Design review of a minibinder against Mastadenovirus E4-ORF1

Target, E4-ORF1: MAESLYAFIDSPGGIAPVQEGTSNRYTFFCPESFHIPPHGVVLLHLKVSVLVPTGYQGRFMALNDYHARDILTQSDVIFAGRRQELTVLLFNHTDRFLYVRKGHPVGTLLLERVIFPSVKIATLV

Starting design, 73 residues: GIEMYKEKSPDGSPAFAFENKEANKAIFLDLKKDYAIFYLLIKDKEGFWNIKKITVPKEKAEETLNELLKEIQ

Folding the sequences together gives this model.
Amino acid sequence: MAESLYAFIDSPGGIAPVQEGTSNRYTFFCPESFHIPPHGVVLLHLKVSVLVPTGYQGRFMALNDYHARDILTQSDVIFAGRRQELTVLLFNHTDRFLYVRKGHPVGTLLLERVIFPSVKIATLV
Amino acid sequence: GIEMYKEKSPDGSPAFAFENKEANKAIFLDLKKDYAIFYLLIKDKEGFWNIKKITVPKEKAEETLNELLKEIQ
């Protein structure tokens, strides 16, 4: 059976993520247009939750663009088995108000298969 | 105090910003043909800006601005 990434639109304005081709990368979008004051930072709730399939782990990374310089992504680990809303930090490093448009790409989820091997102490025989 | 700046709307409509830097509050106003869009911007204790968007008919724009200017004092 094919495993699936489930996305939930948690509230009005949430935008369905898009798989990049057939890759393990998924693009997420800004749910509402707004402005960020000069040198300001916004914690943007995407209004979309994900459920990562068992056996996988997600890494969520904010996208850089020419309007929001050097978005510091802390890699958020998205564990399998629970519904989790995605958020992104958007920094305006300019001296002007920065416009962020509804529908603008703001983050990427990368899915990776994960294993949990036991620790074994190697012996020289 | 509150400082006012002319700003640029994405579609070229007249836009204005009103900042109270000491209070960490601001308003961004976008004046369209028949309505006005206000963004009320308040920085929280964690340093994040929180945004409330308010759209009103253009004839209510002055009243709305005056109310929001009191909010950002």

The site on E4-ORF1 combines the stretch from Glu32 to Leu43 with Leu89 and the residues around Phe97. The binder meets it mainly with side chains from its β-strands, several of which gather around target Phe97 and His35. Its fifth strand lies against target Val41 to Leu43. All structures and effects on binding described here are computational predictions, not measurements.

The first trial is E7A, in the binder's first strand, where Glu7 rests against target Phe97. The mutation is predicted to weaken binding greatly. The variant has no reliable placement on the target, possibly because alanine gives up both the charge and the reach of glutamate. The starting sequence remains the working design.

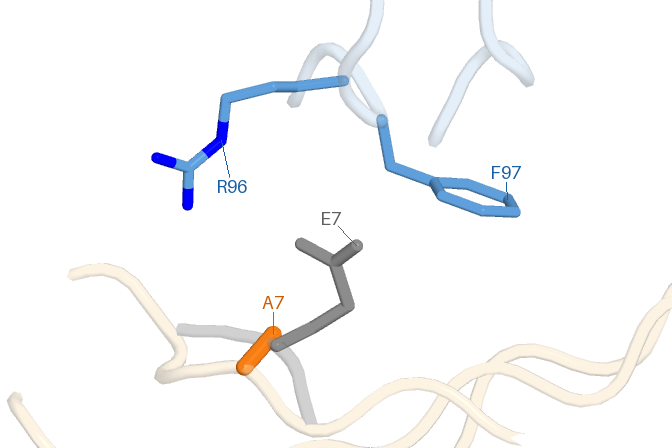
E7A overlaid on the earlier pose, with the old side chain in gray, the new one in orange, and target Arg96 and Phe97 in blue. These views use one predicted model apiece and draw its polar contacts as dashes; a bond that most other predictions lack is treated as absent in the text.

L41T changes a leucine in the fourth strand that touches target Pro37 and Phe97. Predicted affinity decreases sharply, and Leu41 stays. No dependable complex emerges, so it is unclear whether the trouble is lost hydrophobic contact or the shape of threonine, which branches next to the backbone.

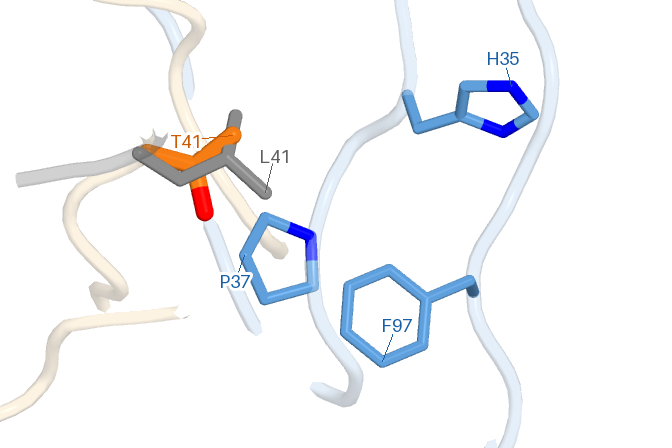
L41T overlaid on the earlier pose, with target His35, Pro37 and Phe97.

Next comes W49Y in the fifth strand. Binder Trp49 lies against target Pro37 and Gly40, and its backbone forms a hydrogen bond with that of target Val41. The variant is expected to be a much weaker binder and is set aside. Its position on the target is uncertain. Tyrosine could make the same backbone bond, so the loss more likely involves the broad indole ring.

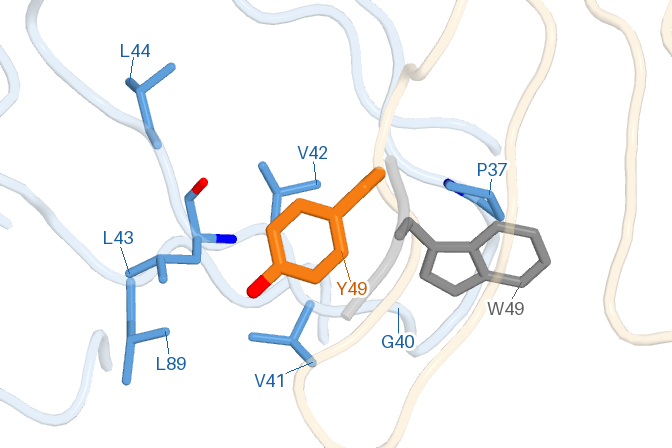
W49Y overlaid on the earlier pose, with target residues including Pro37, Gly40 and Val41.

A26Q lengthens a third-strand side chain that only grazes target Phe97. Predicted binding is greatly reduced, so Ala26 is retained. There is no trustworthy bound structure to inspect, but glutamine may be too large to fit among the binder residues surrounding that ring.

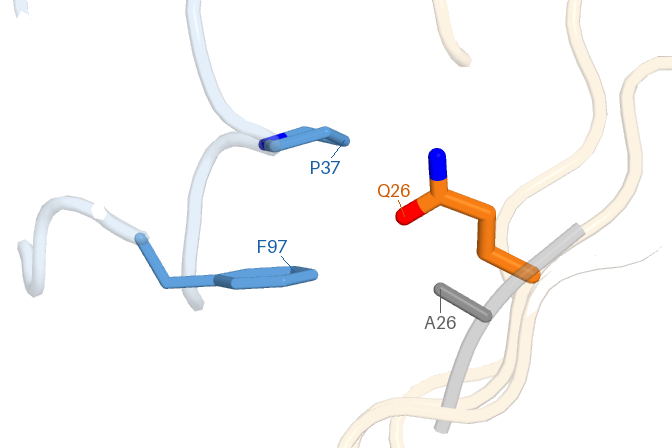
A26Q with target Pro37 and Phe97.

Y5R replaces a first-strand tyrosine that has no consistent contact with the target. This mutation is predicted to strengthen binding, and it enters the working design. Arg5 brushes target Pro38, Asp95 and Phe97. With contacts this light, a plausible explanation is general attraction between the new positive charge and Asp95, although no salt bridge is seen.

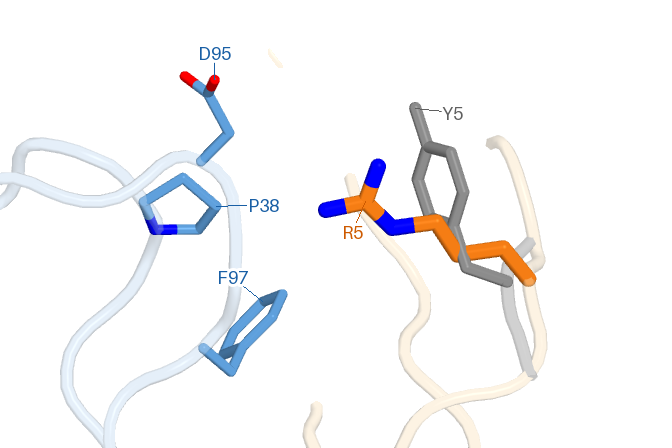
Y5R with target Pro38, Asp95 and Phe97.

W49Y is now tried with Arg5 present, again replacing the ring that covers target Pro37 and Gly40. Predicted affinity decreases steeply, and Trp49 is kept. As before, the variant cannot be placed with confidence. The same result in both backgrounds suggests that tyrosine's smaller ring is a poor match for this patch.

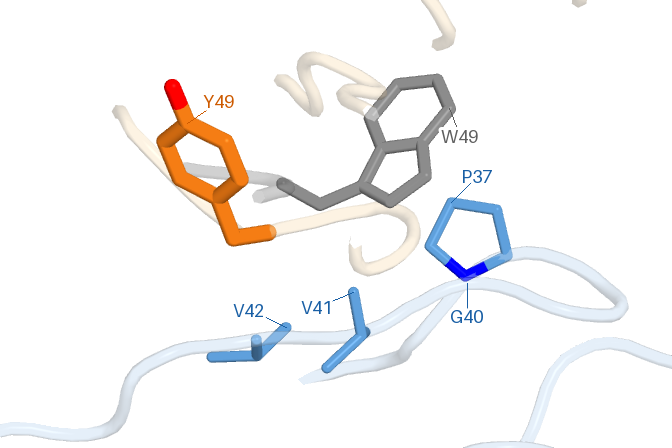
W49Y in the Arg5 background, overlaid on the earlier pose, with target Pro37, Gly40, Val41 and Val42.

L41K puts a long, positively charged side chain where binder Leu41 meets target Pro37 and Phe97. It is predicted to diminish binding severely and is dropped. No convincing bound arrangement results. Lysine's charged tip would probably have to shed water beside these nonpolar rings, with little to compensate.

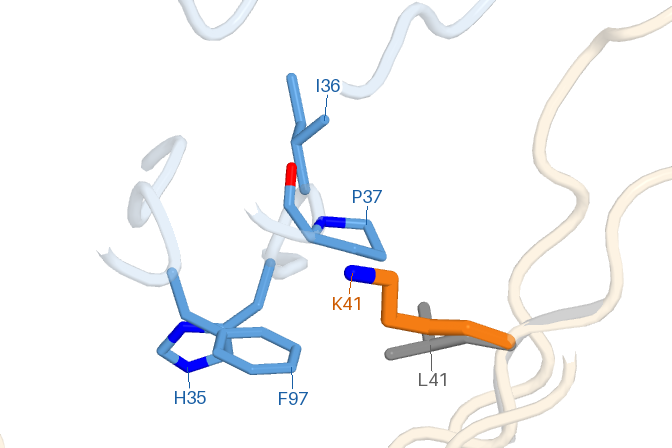
L41K overlaid on the earlier pose, with target His35, Ile36, Pro37 and Phe97.

D30E adds a methylene group to a third-strand aspartate that makes no lasting contact with the target. Predicted binding is improved, and Glu30 joins Arg5 in the working design. The glutamate forms a hydrogen bond with target His35. Since the charge is the same, the gain probably comes from reach, with the longer side chain bringing its carboxylate up to the histidine ring.

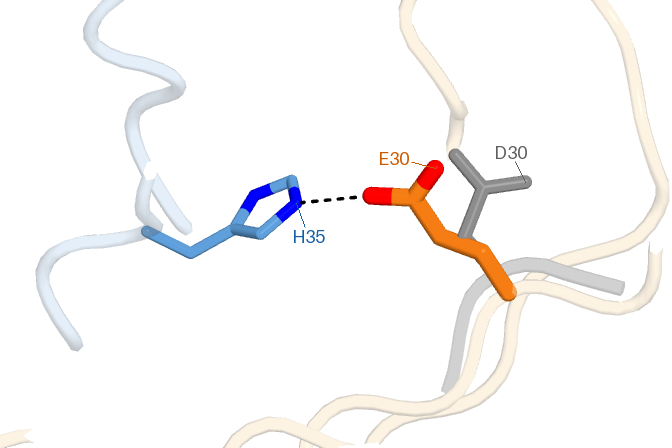
D30E with target His35.

On the same strand, F28I replaces a phenylalanine that touches both target His35 and Phe97. The result is expected to be a far weaker binder, and Phe28 stays. The modelled complex is too uncertain to show new contacts. Isoleucine is also hydrophobic, but it lacks a flat face to set against the target's rings.

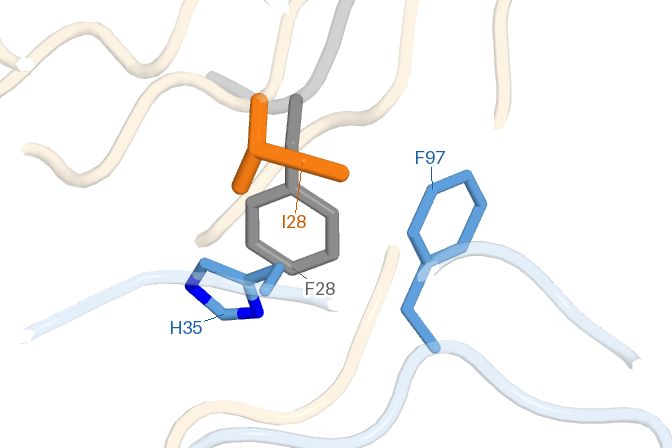
F28I with target His35 and Phe97.

E19K reverses the charge of a second-strand glutamate that lies against target Phe97. Predicted binding is much reduced, so the working design keeps Glu19. Lys19 finds no stable partner on the target. Losing the contact with Phe97 may be part of the cost, and a positive charge may also be unwelcome near a target loop that carries Arg96.

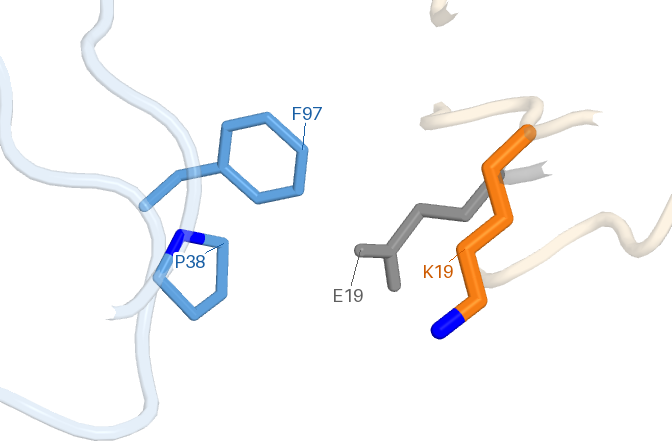
E19K with target Pro38 and Phe97.

F48V shrinks the fifth-strand residue that covers target Val41, Leu43 and Leu89. Predicted affinity decreases, and the mutation is not kept. Val48 still touches target Val41 and Leu43 and adds Val42, but no longer reaches Leu89. A small hydrophobic side chain seems to cover this nonpolar patch only in part.

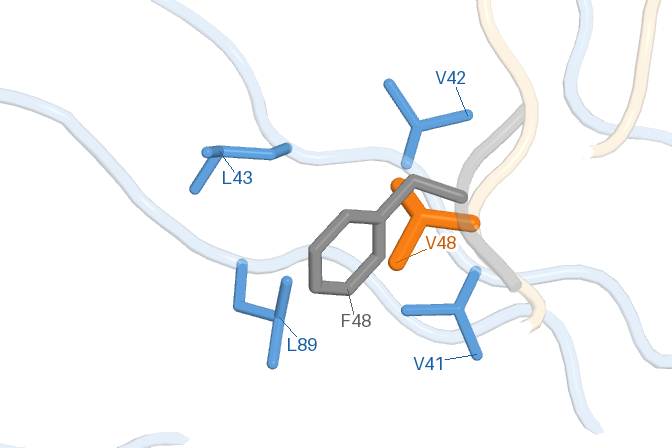
F48V with target Val41, Val42, Leu43 and Leu89.

F28L returns to the binder ring that meets target His35 and Phe97. The mutation is predicted to weaken binding substantially, leaving Phe28 in place. Leu28 touches both of the same residues, so the contacts alone do not explain the loss. Taken with the isoleucine result, it suggests that aromatic shape matters here beyond simple hydrophobicity.

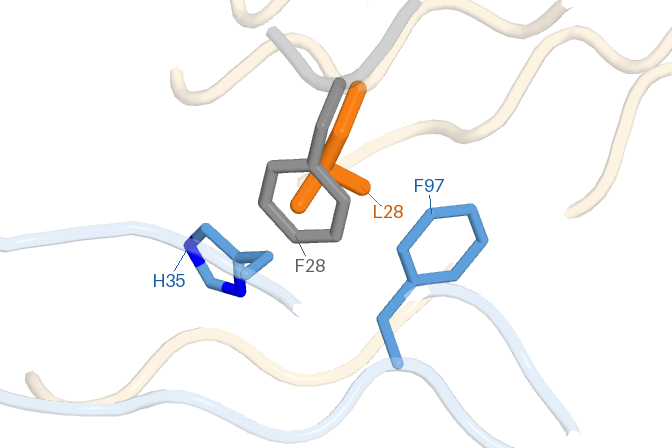
F28L with target His35 and Phe97.

E30I exchanges the glutamate that hydrogen-bonds to target His35 for a branched hydrocarbon. Predicted binding is sharply reduced, and Glu30 is retained. The variant has no well-defined position on the target. An isoleucine side chain cannot form that hydrogen bond, which fits the idea that this position needs a polar group with enough reach.

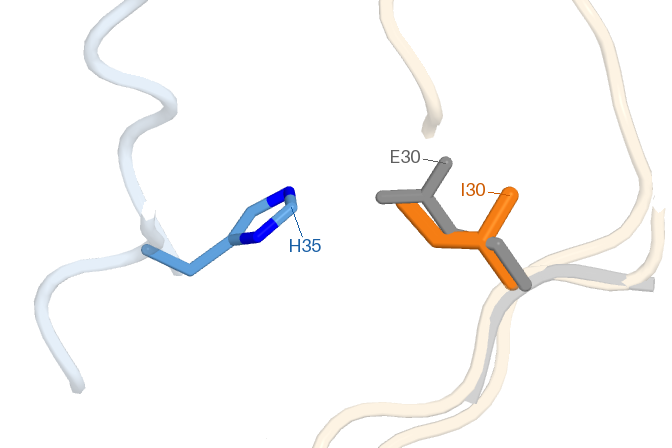
E30I with target His35.

F48N places a small amide where binder Phe48 spans target Val41, Leu43 and Leu89. This variant is expected to be a much weaker binder and is discarded. Asn48 keeps contact with Leu43 alone. The loss is larger than with valine, probably because asparagine is both short and polar against a hydrocarbon surface.

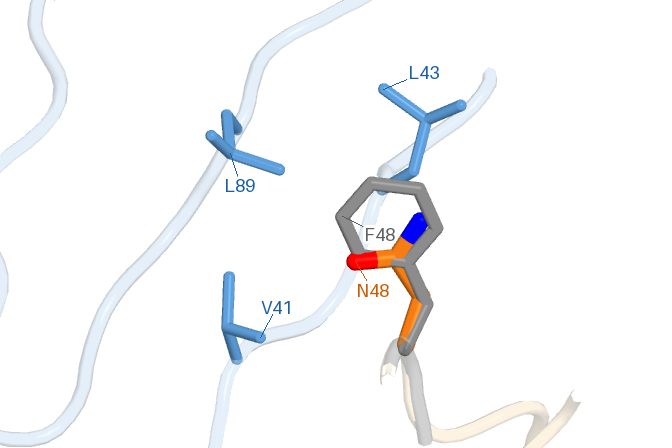
F48N with target Val41, Leu43 and Leu89.

L41S puts a small hydroxyl-bearing residue in place of the leucine resting on target Pro37 and Phe97. It is predicted to boost binding, and the working design now carries Arg5, Glu30 and Ser41. The serine only skims target His35 and Pro37. Elsewhere, binder Ala26 settles against target Phe97, while binder Ile51 loses contact with target Val42.

A smaller residue at position 41 may let the binder shift toward Phe97, in a way that branched threonine and long, charged lysine do not. This reading is tentative, because both were tried before Glu30 was present.

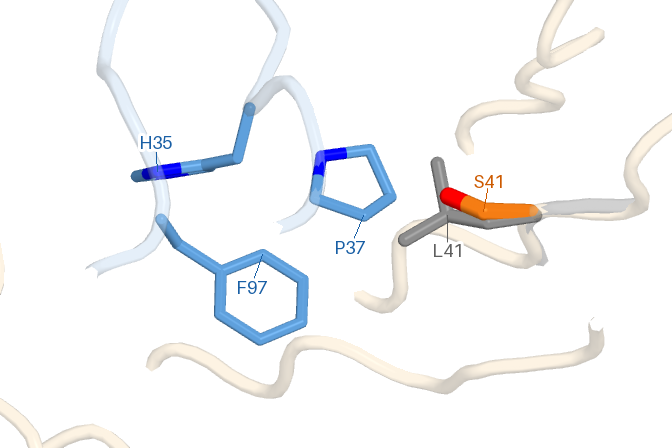
L41S with target His35, Pro37 and Phe97.

E7D shortens binder Glu7, which in the current working design forms a salt bridge with target Arg96. Predicted binding is essentially unchanged, and Glu7 stays. Asp7 has no persistent target contact, so the salt bridge itself appears dispensable. Given the earlier loss with alanine, a negative charge here may matter more than a specific pairing, although the backgrounds differ.

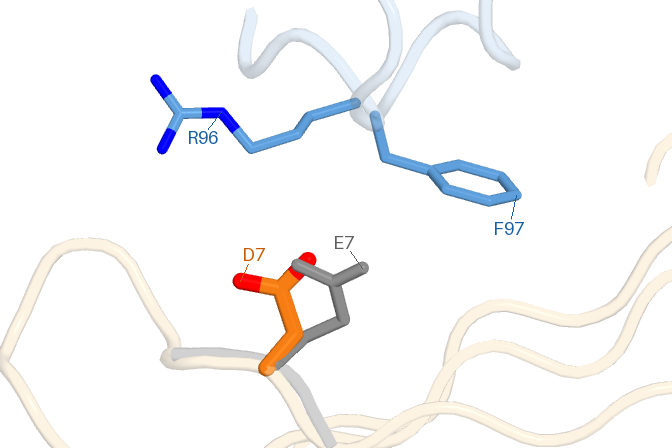
E7D with target Arg96 and Phe97.

F48Y adds a hydroxyl to the binder ring lying on target Val41, Leu43 and Leu89. Predicted affinity decreases greatly, so Phe48 remains. No reliable complex is obtained. The hydroxyl may crowd the patch or be buried there without a hydrogen-bond partner.

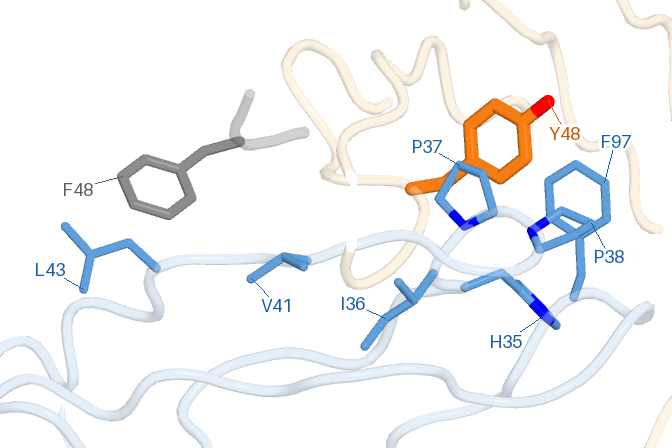
F48Y overlaid on the earlier pose, with target residues including Pro37, Val41 and Leu43.

R5K swaps one positive side chain for another where binder Arg5 now makes only glancing contact with target Asp95. Predicted binding is about the same, and the working design keeps arginine. Lys5 makes no regular contact with the target, which suggests that the advantage over tyrosine comes from charge, or from removing the ring, more than from a particular contact.

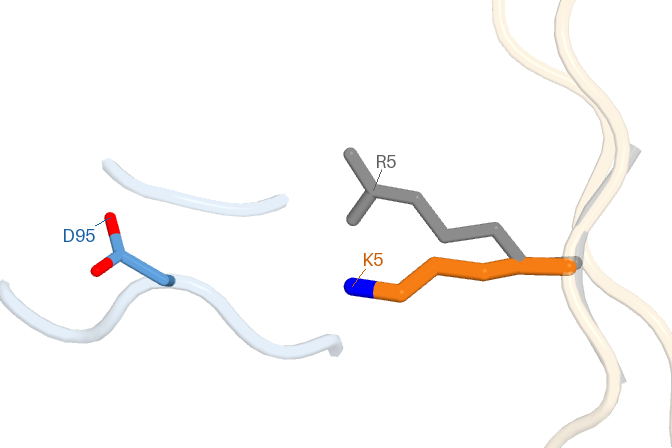
R5K with target Asp95.

The best design overall carries Y5R, D30E and L41S. It is expected to be a far stronger binder than the starting design, and its interface is modelled with confidence.

Final design: GIEMRKEKSPDGSPAFAFENKEANKAIFLELKKDYAIFYLSIKDKEGFWNIKKITVPKEKAEETLNELLKEIQ

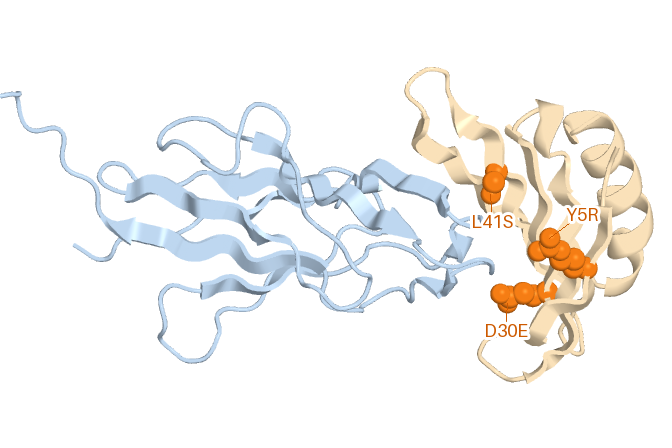
The final complex, with the target in pale blue, the binder in pale orange, and the side chains from Y5R, D30E and L41S as orange spheres.

The predictions favor a binder that surrounds target Phe97 and His35 closely. That calls for an aromatic ring at binder position 28, a small residue at 26, glutamate at 19, and a glutamate at 30 long enough to hydrogen-bond to His35. Serine does best among the residues tried at 41. On the fifth strand, the predictions favor tryptophan at 49 over target Pro37 and Gly40, and phenylalanine at 48 across target Val41, Leu43 and Leu89. The first strand is more tolerant, accepting arginine or lysine at 5 and either acidic residue at 7. Binder Pro10, Ala17, Tyr39 and Ile51 add packing, and binder Lys53 forms a salt bridge with target Glu32, but their importance is untested.

On these predictions, the changes to avoid are aliphatic residues at binder positions 28 and 30, glutamine at 26, lysine at 19, alanine at 7, threonine or lysine at 41, and smaller or polar residues at 48. Even tyrosine, a seemingly conservative replacement for Phe48 or Trp49, is predicted to weaken binding greatly.